The target is an intracellular sulfur oxidation DsrE/DsrF family protein from Runella: MRTYRLIILLVFVSLASFAQKKFPYIKSGGGMFEVPEAEPIVDPKMKYKVLYEISKGADKPDSVNSTLDKLARLVNLHLSAGIPKQNLDVVAVIHFLGTPLILSDEAYKKKFGVPNPNTALINELAANGVKLYICGQSLYMRKLEKEPRNPAIRVTLSAMVLMTTLQSKGYVPIIP

The starting design is a 76-residue minibinder: QDPKLSEKDKEFALFYLNEAEQYYRQGEYKDSADALQVAIELLEDAGWKFPKAVKEMSLEEIREEILDLKERVQAQ

Modelled complex:
């Protein structure tokens, strides 16, 4: 019996490597790309005070609001850039067409036929120190002031007053 | 016949109808439809009836509905 060469059948599965979004801090949203060639820019000792406006509605009632998802992305990007969590102070204000975001799952289901798709992301953002406000004016104009809200949402008198007050305190406004 | 609106209901409905019209003129059709939907919800709470959902409307139907409702609400 002749022993011949061991034929190593290498099945090369060429996986086309596509850049995949990562969720390094907020897990339920805010996907971002890693950029290892990026030059460092942040001062990790500096306080980053961010004011974020959410005024647009979701594309569909059963999908996560894209403006809220971009807030999660903002958090993931700032932390990934090297800002310590204790130096990142993010305040978001929901108003106008964004108002349904604040509804409890039960209230959202009553209105739209599905549980609030934003609940997991809102809860995670709040658990990570993001302060989320609803404009009281928007609640009243939408006649939602008596509906059950997500308990992570804080109520402010007016988005305009919150935004002018925080900007006077050095918060940098991001309008997505 | 359109049910009677309080002064507040008229003010709030017109606010959202005006926003819907402005968004439409800017080509922001999703925001226009969203603002129209808010106005319709306010009017339904006051007893107005709407047989067709906004999400089922064409762009032309959205424009026509905004203008029609503005006229009817202002007539209150």
């Amino acid at each position: 019996m002749r022993t011949y060469r061991l034929i190593i059948l290498l099945v090369f599965v060429s996986l086309a490597s596509f850049a995949q979004k990562k969720f390094p801090y907020i897990k339920s949203g805010g996907g971002m790309f890693e950029v290892p060639e990026a030059e460092p820019i942040v001062d990790p000792k500096m306080k980053y005070k961010v004011l974020y406006e959410i005024s647009k509605g979701a594309d569909k009632p059963d999908s996560v609001n894209s403006t809220l998802d971009k807030l999660a992305r903002l958090v993931n990007l700032h932390l990934s850039a090297g800002i310590p969590k204790q130096n990142l102070d993010v305040v978001a204000v929901i108003h106008f067409l964004g108002t349904p975001l604040i509804l409890s799952d039960e209230a959202y289901k009553k209105k739209f036929g599905v549980p609030n798709p934003n609940t997991a992301l809102i809860n995670e953002l709040a658990a990570n120190g993001v302060k989320l406000y609803i404009c009281g004016q928007s609640l009243y104009m939408r006649k939602l002031e008596k509906e059950p809200r997500n308990p992570a949402i804080r109520v402010t008198l007016s988005a305009m007053v919150l935004m002018t007050t925080l900007q006077s305190k050095g918060y940098v406004p991001i309008i997505p | 016949q359109d049910p009677k609106l309080s002064e507040k209901d008229k003010e709030f409905a017109l606010f959202y109808l005006n926003e819907a019209e402005q968004y439409y003129r800017q080509g922001e059709y999703k925001d226009s439809a969203d603002a129209l939907q808010v106005a319709i919800e306010l009017l339904e709470d006051a007893g107005w009836k709407f047989p067709k959902a906004v999400k089922e409307m064409s762009l032309e139907e959205i424009r026509e509905e905004i203008l029609d409702l503005k006229e009817r609400v202002q007539a209150q």

The site centers on target Phe96 and Leu97, in a loop, and target Met141 and Arg142, in a helix. The binder covers them with Phe12, Phe15, Tyr16, Glu19 and Tyr23 from helix 1, and Asp34 and Val38 from helix 2. Around this patch, charged binder residues meet target Lys56, Asp59, Lys111 and Lys143. Below, residues belong to the binder unless identified as the target's. All structures and binding outcomes are computed predictions, and none comes from an experiment.

The predicted affinity of Glu41Asp/Leu42Phe shows a large decline from the starting design. In helix 2, Glu41 originally forms a salt bridge with target Lys111, and Leu42 rests against target Lys143. The variant cannot be placed reliably on the target. A shorter acid may fall short of the lysine, or the phenyl ring may crowd its neighbors.

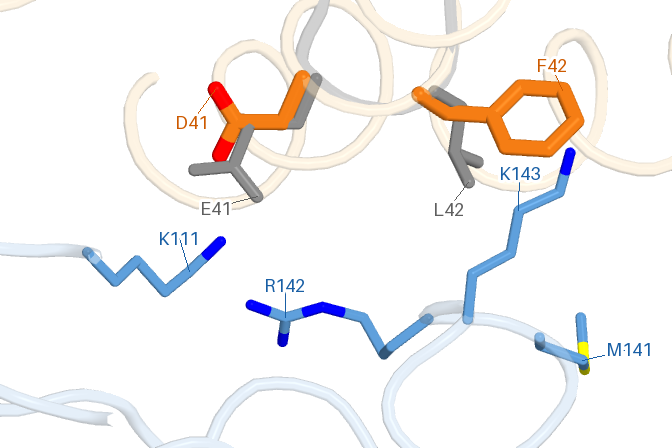
Leu42Phe/Glu41Asp laid onto the earlier pose, with old side chains gray, new ones orange, and target Lys111, Met141, Arg142 and Lys143 blue. Each close-up shows one of several predicted models, with close polar atoms joined by dashes; some don't hold up in repeat predictions, and the text doesn't count them.

For this binder, Phe12Met/Glu19Tyr is predicted to be roughly binding-neutral, and it is not kept. Met12 retains the phenylalanine's contact with target Met141 and also reaches target Lys143, while Tyr19 lies against target Phe96 as the glutamate does. Preserved packing may explain why helix 1 tolerates the pair.

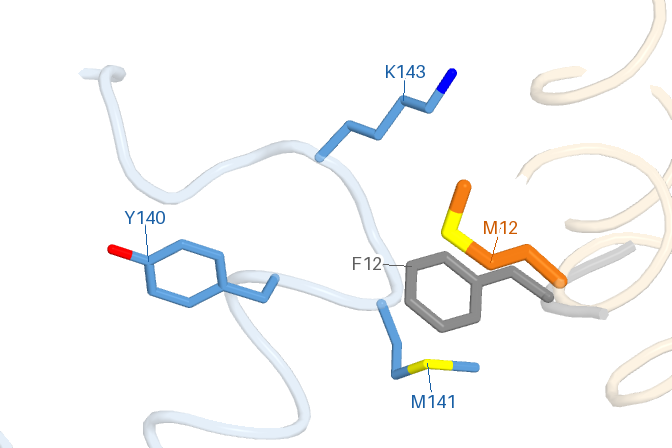
Phe12Met beside target Tyr140, Met141 and Lys143.

The modelled complex with Gln22Lys/Lys55Pro is likely tighter than with the starting design, and this variant becomes the best design so far. Neither position 22, in helix 1, nor position 55, in a loop, touches the target consistently before or after. The contacts do not explain the gain, although proline might stiffen the loop.

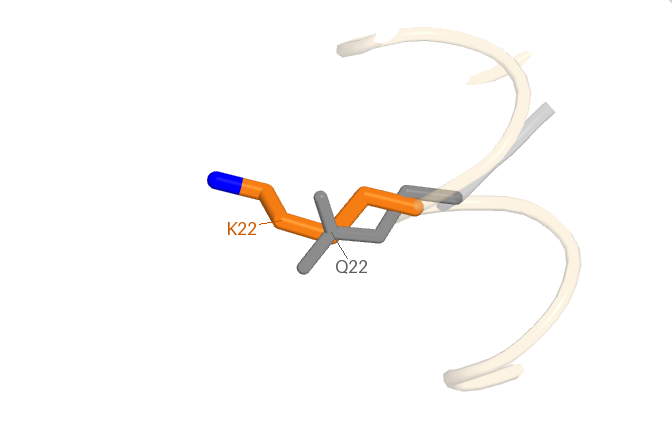
Gln22Lys, with no target residue near enough to draw.

On this prediction, Lys52Gln/Asp68Ser would leave binding about the same, so the pair is not retained. Loop position 52 and helix 3 position 68 have no lasting target contact with either set of side chains, consistent with the lack of effect.

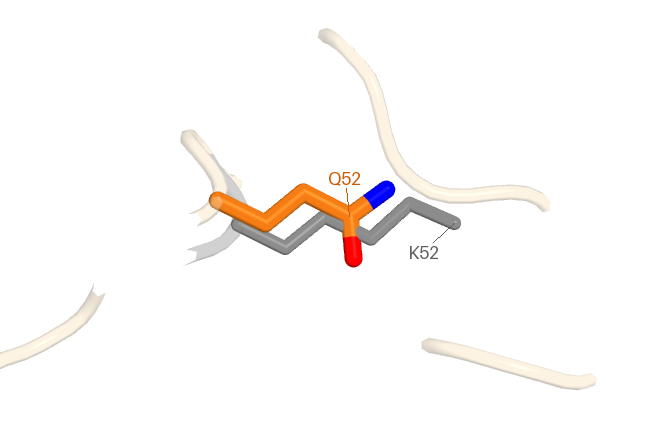
Lys52Gln, with no target residue in drawing range.

If Glu19Arg/Leu42Ala is introduced, binding is expected to be far poorer than for the best design so far. Glu19 and Leu42 ordinarily lie against target Phe96 and Lys143, respectively, and the variant has no dependable bound arrangement. Alanine removes much of the leucine's packing surface, while arginine reverses a charge facing a lysine-rich site. Either could contribute.

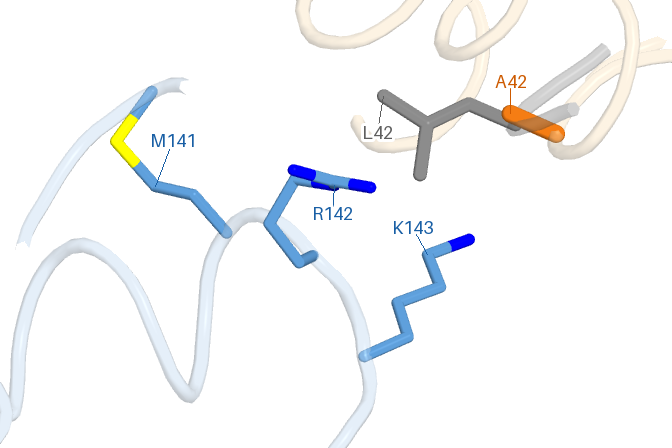
Leu42Ala beside target Met141, Arg142 and Lys143.

Computed affinity for Glu19Gln/Lys30Gln falls far below that of the best design so far. Lys30, in helix 2, normally donates a hydrogen bond to the backbone of target Ala58 and leans on target Asp59. Gln30 holds neither contact, perhaps because it is shorter and uncharged, and Gln19 no longer stays against target Phe96.

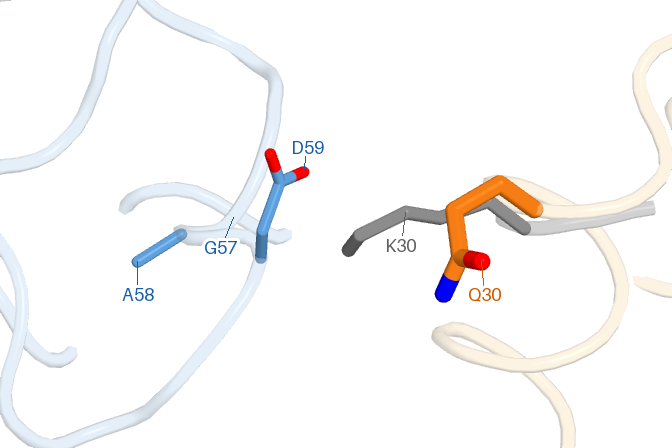
Lys30Gln beside target Gly57, Ala58 and Asp59.

Phe12Trp/Val38Glu is predicted to hinder binding severely. It replaces side chains that sit against target Met141 and Arg142, respectively, and no trustworthy complex emerges. The indole may be too bulky, or glutamate may be poorly accommodated where valine supplies nonpolar packing, despite the nearby arginine.

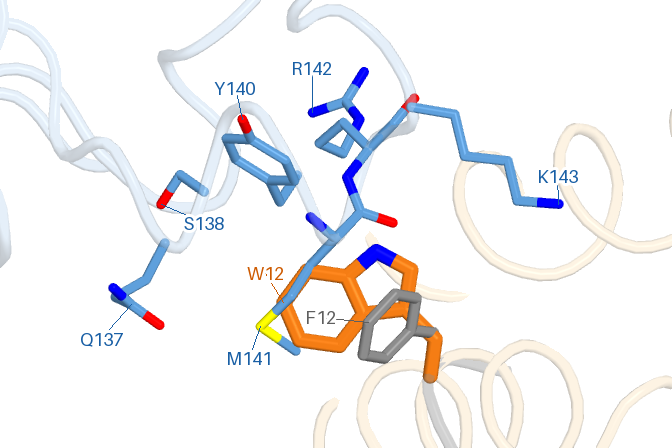
Phe12Trp superimposed on the earlier pose, near target Tyr140, Met141, Arg142 and Lys143.

The modelled complex with Lys22Gln/Lys30Ala is likely much looser than with the best design so far, and its geometry is uncertain. Alanine cannot reproduce the lysine's side-chain hydrogen bond to target Ala58 and offers little surface to target Asp59. Because Gln22 merely restores a starting residue without steady contacts, position 30 is the likelier cause, though it is not tested alone.

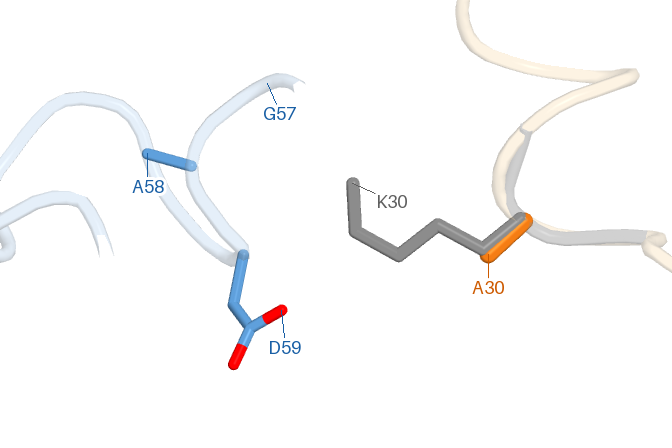
Lys30Ala laid onto the earlier pose, near target Gly57, Ala58 and Asp59.

On this prediction, Tyr23Leu/Ile40Val would make binding much stronger. The pair joins Gln22Lys/Lys55Pro in the best design so far. Leu23 keeps the tyrosine's contact with target Phe96, while position 40, in helix 2, has no persistent target contact in either form. Elsewhere, Asp31 now packs against target Lys56, its salt-bridge partner. The smaller side chains may let the helices settle more closely on the site, but their contributions cannot be separated.

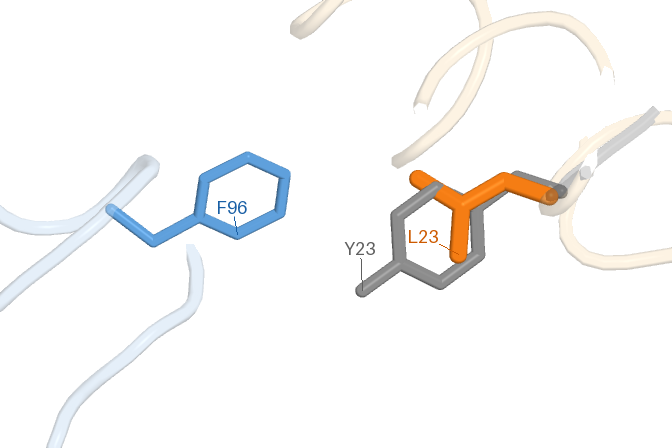
Tyr23Leu beside target Phe96.

With Glu19Arg/Asp34Glu, binding is expected to be far poorer than for the updated best design so far. The original acids lie against target Phe96 and Leu97, respectively, and the variant finds no convincing position. Charge reversal at 19 or extra length at 34 may disturb the fit against this loop.

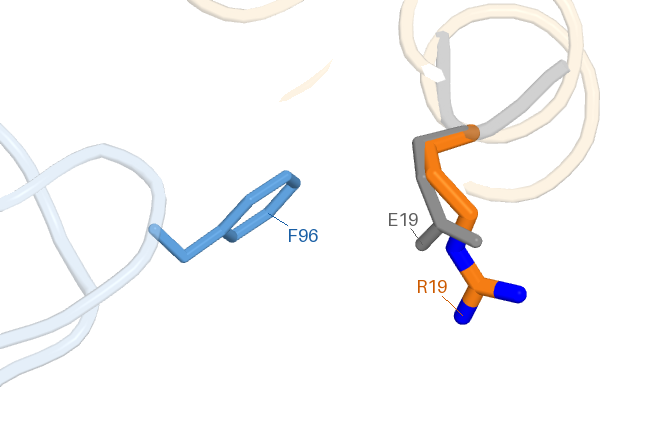
Glu19Arg superimposed on the earlier pose, near target Phe96.

Predicted affinity declines with Asp31Met/Val38Trp. Met31 still touches target Lys56 and Leu97 and adds target Phe96, but gives up the salt bridge. Trp38 keeps target Arg142 and spreads onto target Phe96, Leu97 and Pro100. Meanwhile, Tyr16 trades its packing against target Met141 and Arg142 for a hydrogen bond to that methionine's backbone, and Glu41 loses its salt bridge to target Lys111. The added bulk seems to displace more useful interactions than it creates.

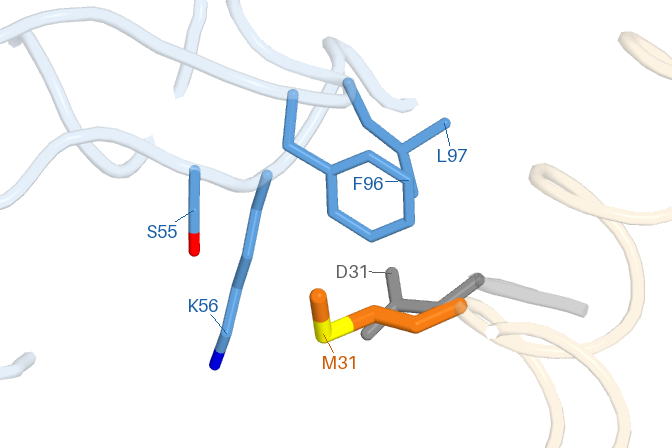
Asp31Met beside target Ser55, Lys56, Phe96 and Leu97.

For this binder, Glu19Asp/Asp31Leu is computed to hinder binding greatly, leaving no well-defined complex. Asp19 keeps the charge but has less reach toward target Phe96. Leu31 could in principle suit target Leu97, yet it cannot replace the aspartate's charge pairing with target Lys56. Either shortfall may matter.

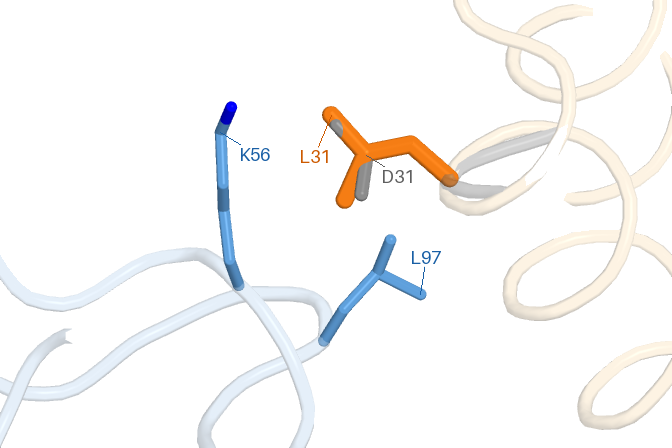
Asp31Leu laid onto the earlier pose, near target Lys56 and Leu97.

The complex bearing Glu19Met/Lys30Leu is predicted to be far looser than with the best design so far, and the binder's placement is unresolved. Methionine might preserve the glutamate's packing against target Phe96, but leucine has no side-chain donor for target Ala58 and no charge to complement target Asp59. Added hydrophobicity apparently does not compensate.

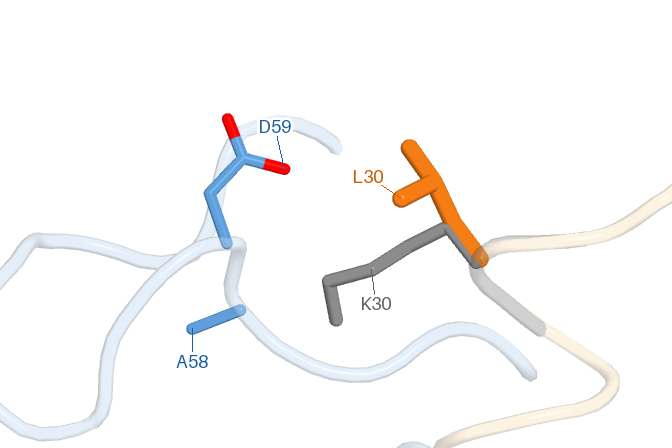
Lys30Leu superimposed on the earlier pose, near target Ala58 and Asp59.

On this prediction, Glu28Val/Asp34Glu would make binding weaker. Loop residue Glu28 only grazes target Lys56, and Val28 has no stable contact. Glu34 remains against target Leu97. Nearby, Lys30 swaps its hydrogen bond to target Ala58 for a salt bridge with target Asp59, and Asp31 loses both packing and charge pairing with target Lys56. This suggests an unfavorable shift in the early part of helix 2.

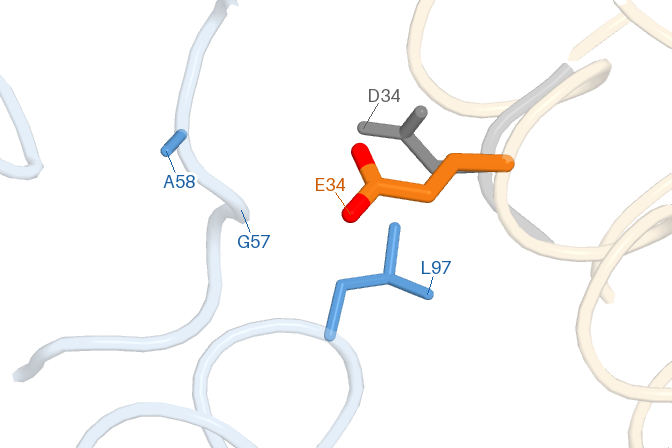
Asp34Glu beside target Gly57, Ala58 and Leu97.

If Lys30Ile/Leu42Thr is introduced, binding is expected to be much poorer, and no reliable binding mode is found. Isoleucine lacks the amine that bonds to target Ala58, and threonine offers target Lys143 less nonpolar surface than leucine does. Both are also β-branched, which may destabilize helix 2.

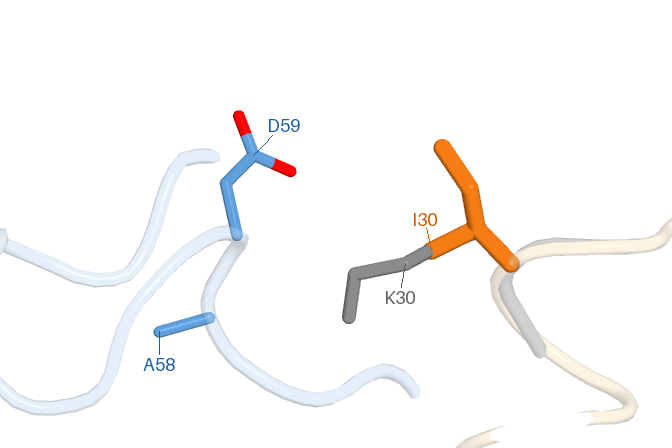
Lys30Ile laid onto the earlier pose, near target Ala58 and Asp59.

Computed affinity for Phe12Ala/Asp31Ile declines from the best design so far. Ala12 still meets target Met141, and Ile31 touches target Lys56 without the salt bridge. Positions 31 and 34 both leave target Leu97, and Lys30 loses its hydrogen bond to target Ala58. A new salt bridge between Lys8 and target Glu145 appears insufficient to offset these losses.

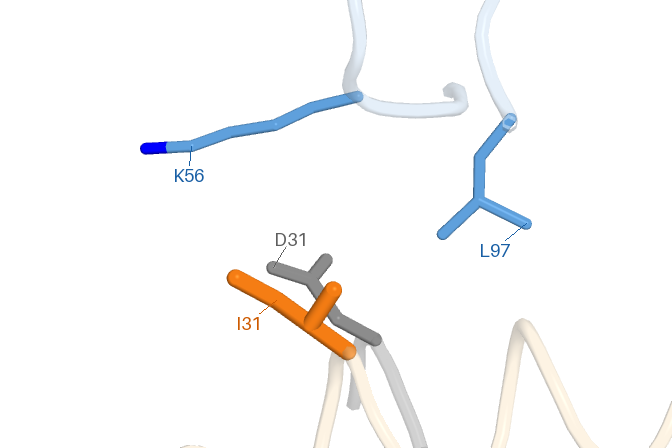
Asp31Ile beside target Lys56 and Leu97.

Tyr16Ala/Leu23Met is predicted to hinder binding. Tyr16 spans target Phe96, Met141 and Arg142, whereas alanine reaches only the first. Met23 keeps target Phe96 and adds target Leu97, which Asp31 no longer touches, and Ala35 gains contact with target Phe96. The extra packing on the loop probably cannot replace a ring that links both halves of the patch.

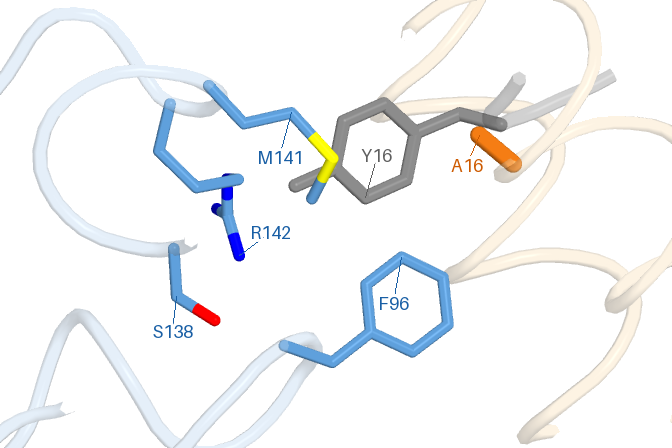
Tyr16Ala beside target Phe96, Ser138, Met141 and Arg142.

The modelled complex with Glu19Asn/Asp34Pro is likely far looser than with the best design so far. Its structure is too uncertain to show whether the respective contacts with target Phe96 and Leu97 survive. Asparagine shortens and neutralizes position 19, while proline removes a backbone hydrogen-bond donor and may distort helix 2.

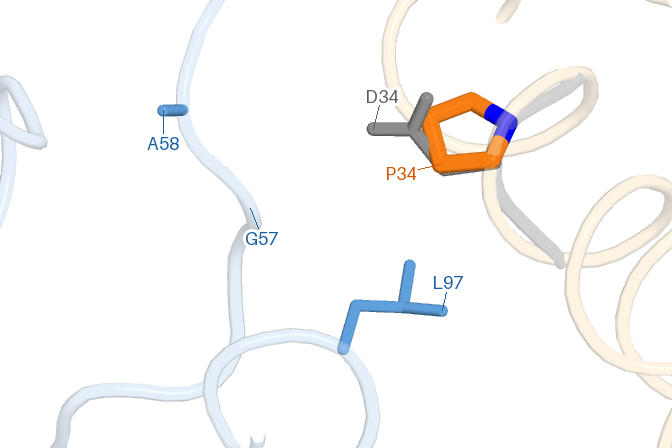
Asp34Pro superimposed on the earlier pose, near target Gly57, Ala58 and Leu97.

The best design overall carries Gln22Lys/Tyr23Leu/Ile40Val/Lys55Pro, has a confidently modelled interface, and is predicted to bind far better than the starting design: QDPKLSEKDKEFALFYLNEAEKLYRQGEYKDSADALQVAVELLEDAGWKFPKAVPEMSLEEIREEILDLKERVQAQ

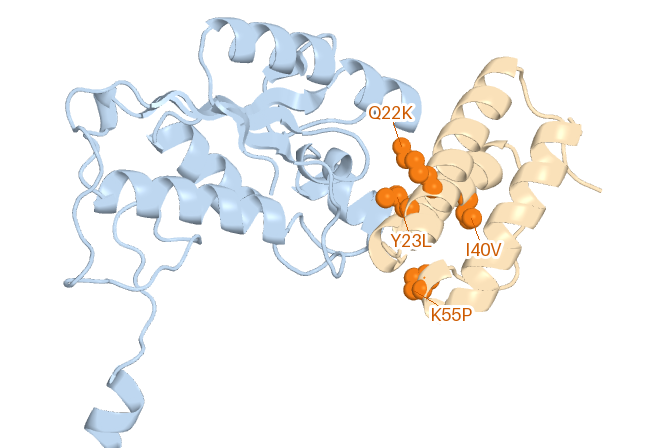
The final complex, with the target pale blue, the binder pale orange and side chains that differ from the start as orange spheres.

For this target, the predictions favor a largely nonpolar helix 1 face over target Phe96 and Met141, with aromatic Phe12, Phe15 and Tyr16 and aliphatic Leu23. Methionine at 12 and tyrosine at 19 are tolerated together. Every other replacement of Glu19 fares badly, though always alongside a second interface substitution. In helix 2, the modestly sized Asp34, Val38 and Leu42 fit target Leu97, Arg142 and Lys143, respectively. At the rim, the favored arrangement pairs the acids Asp9, Asp31 and Glu41 with target Lys143, Lys56 and Lys111, and uses the long donor Lys30 to reach the backbone of target Ala58.

Because the substitutions come in pairs, rules for single positions remain inferences. The predictions argue against replacing Lys30 or Leu42, making Asp31 hydrophobic, truncating Phe12 or Tyr16, placing glutamate or proline at 34, and adding bulk or charge at 38. They favor keeping the polar anchors and existing packing while making modest changes beside and outside them.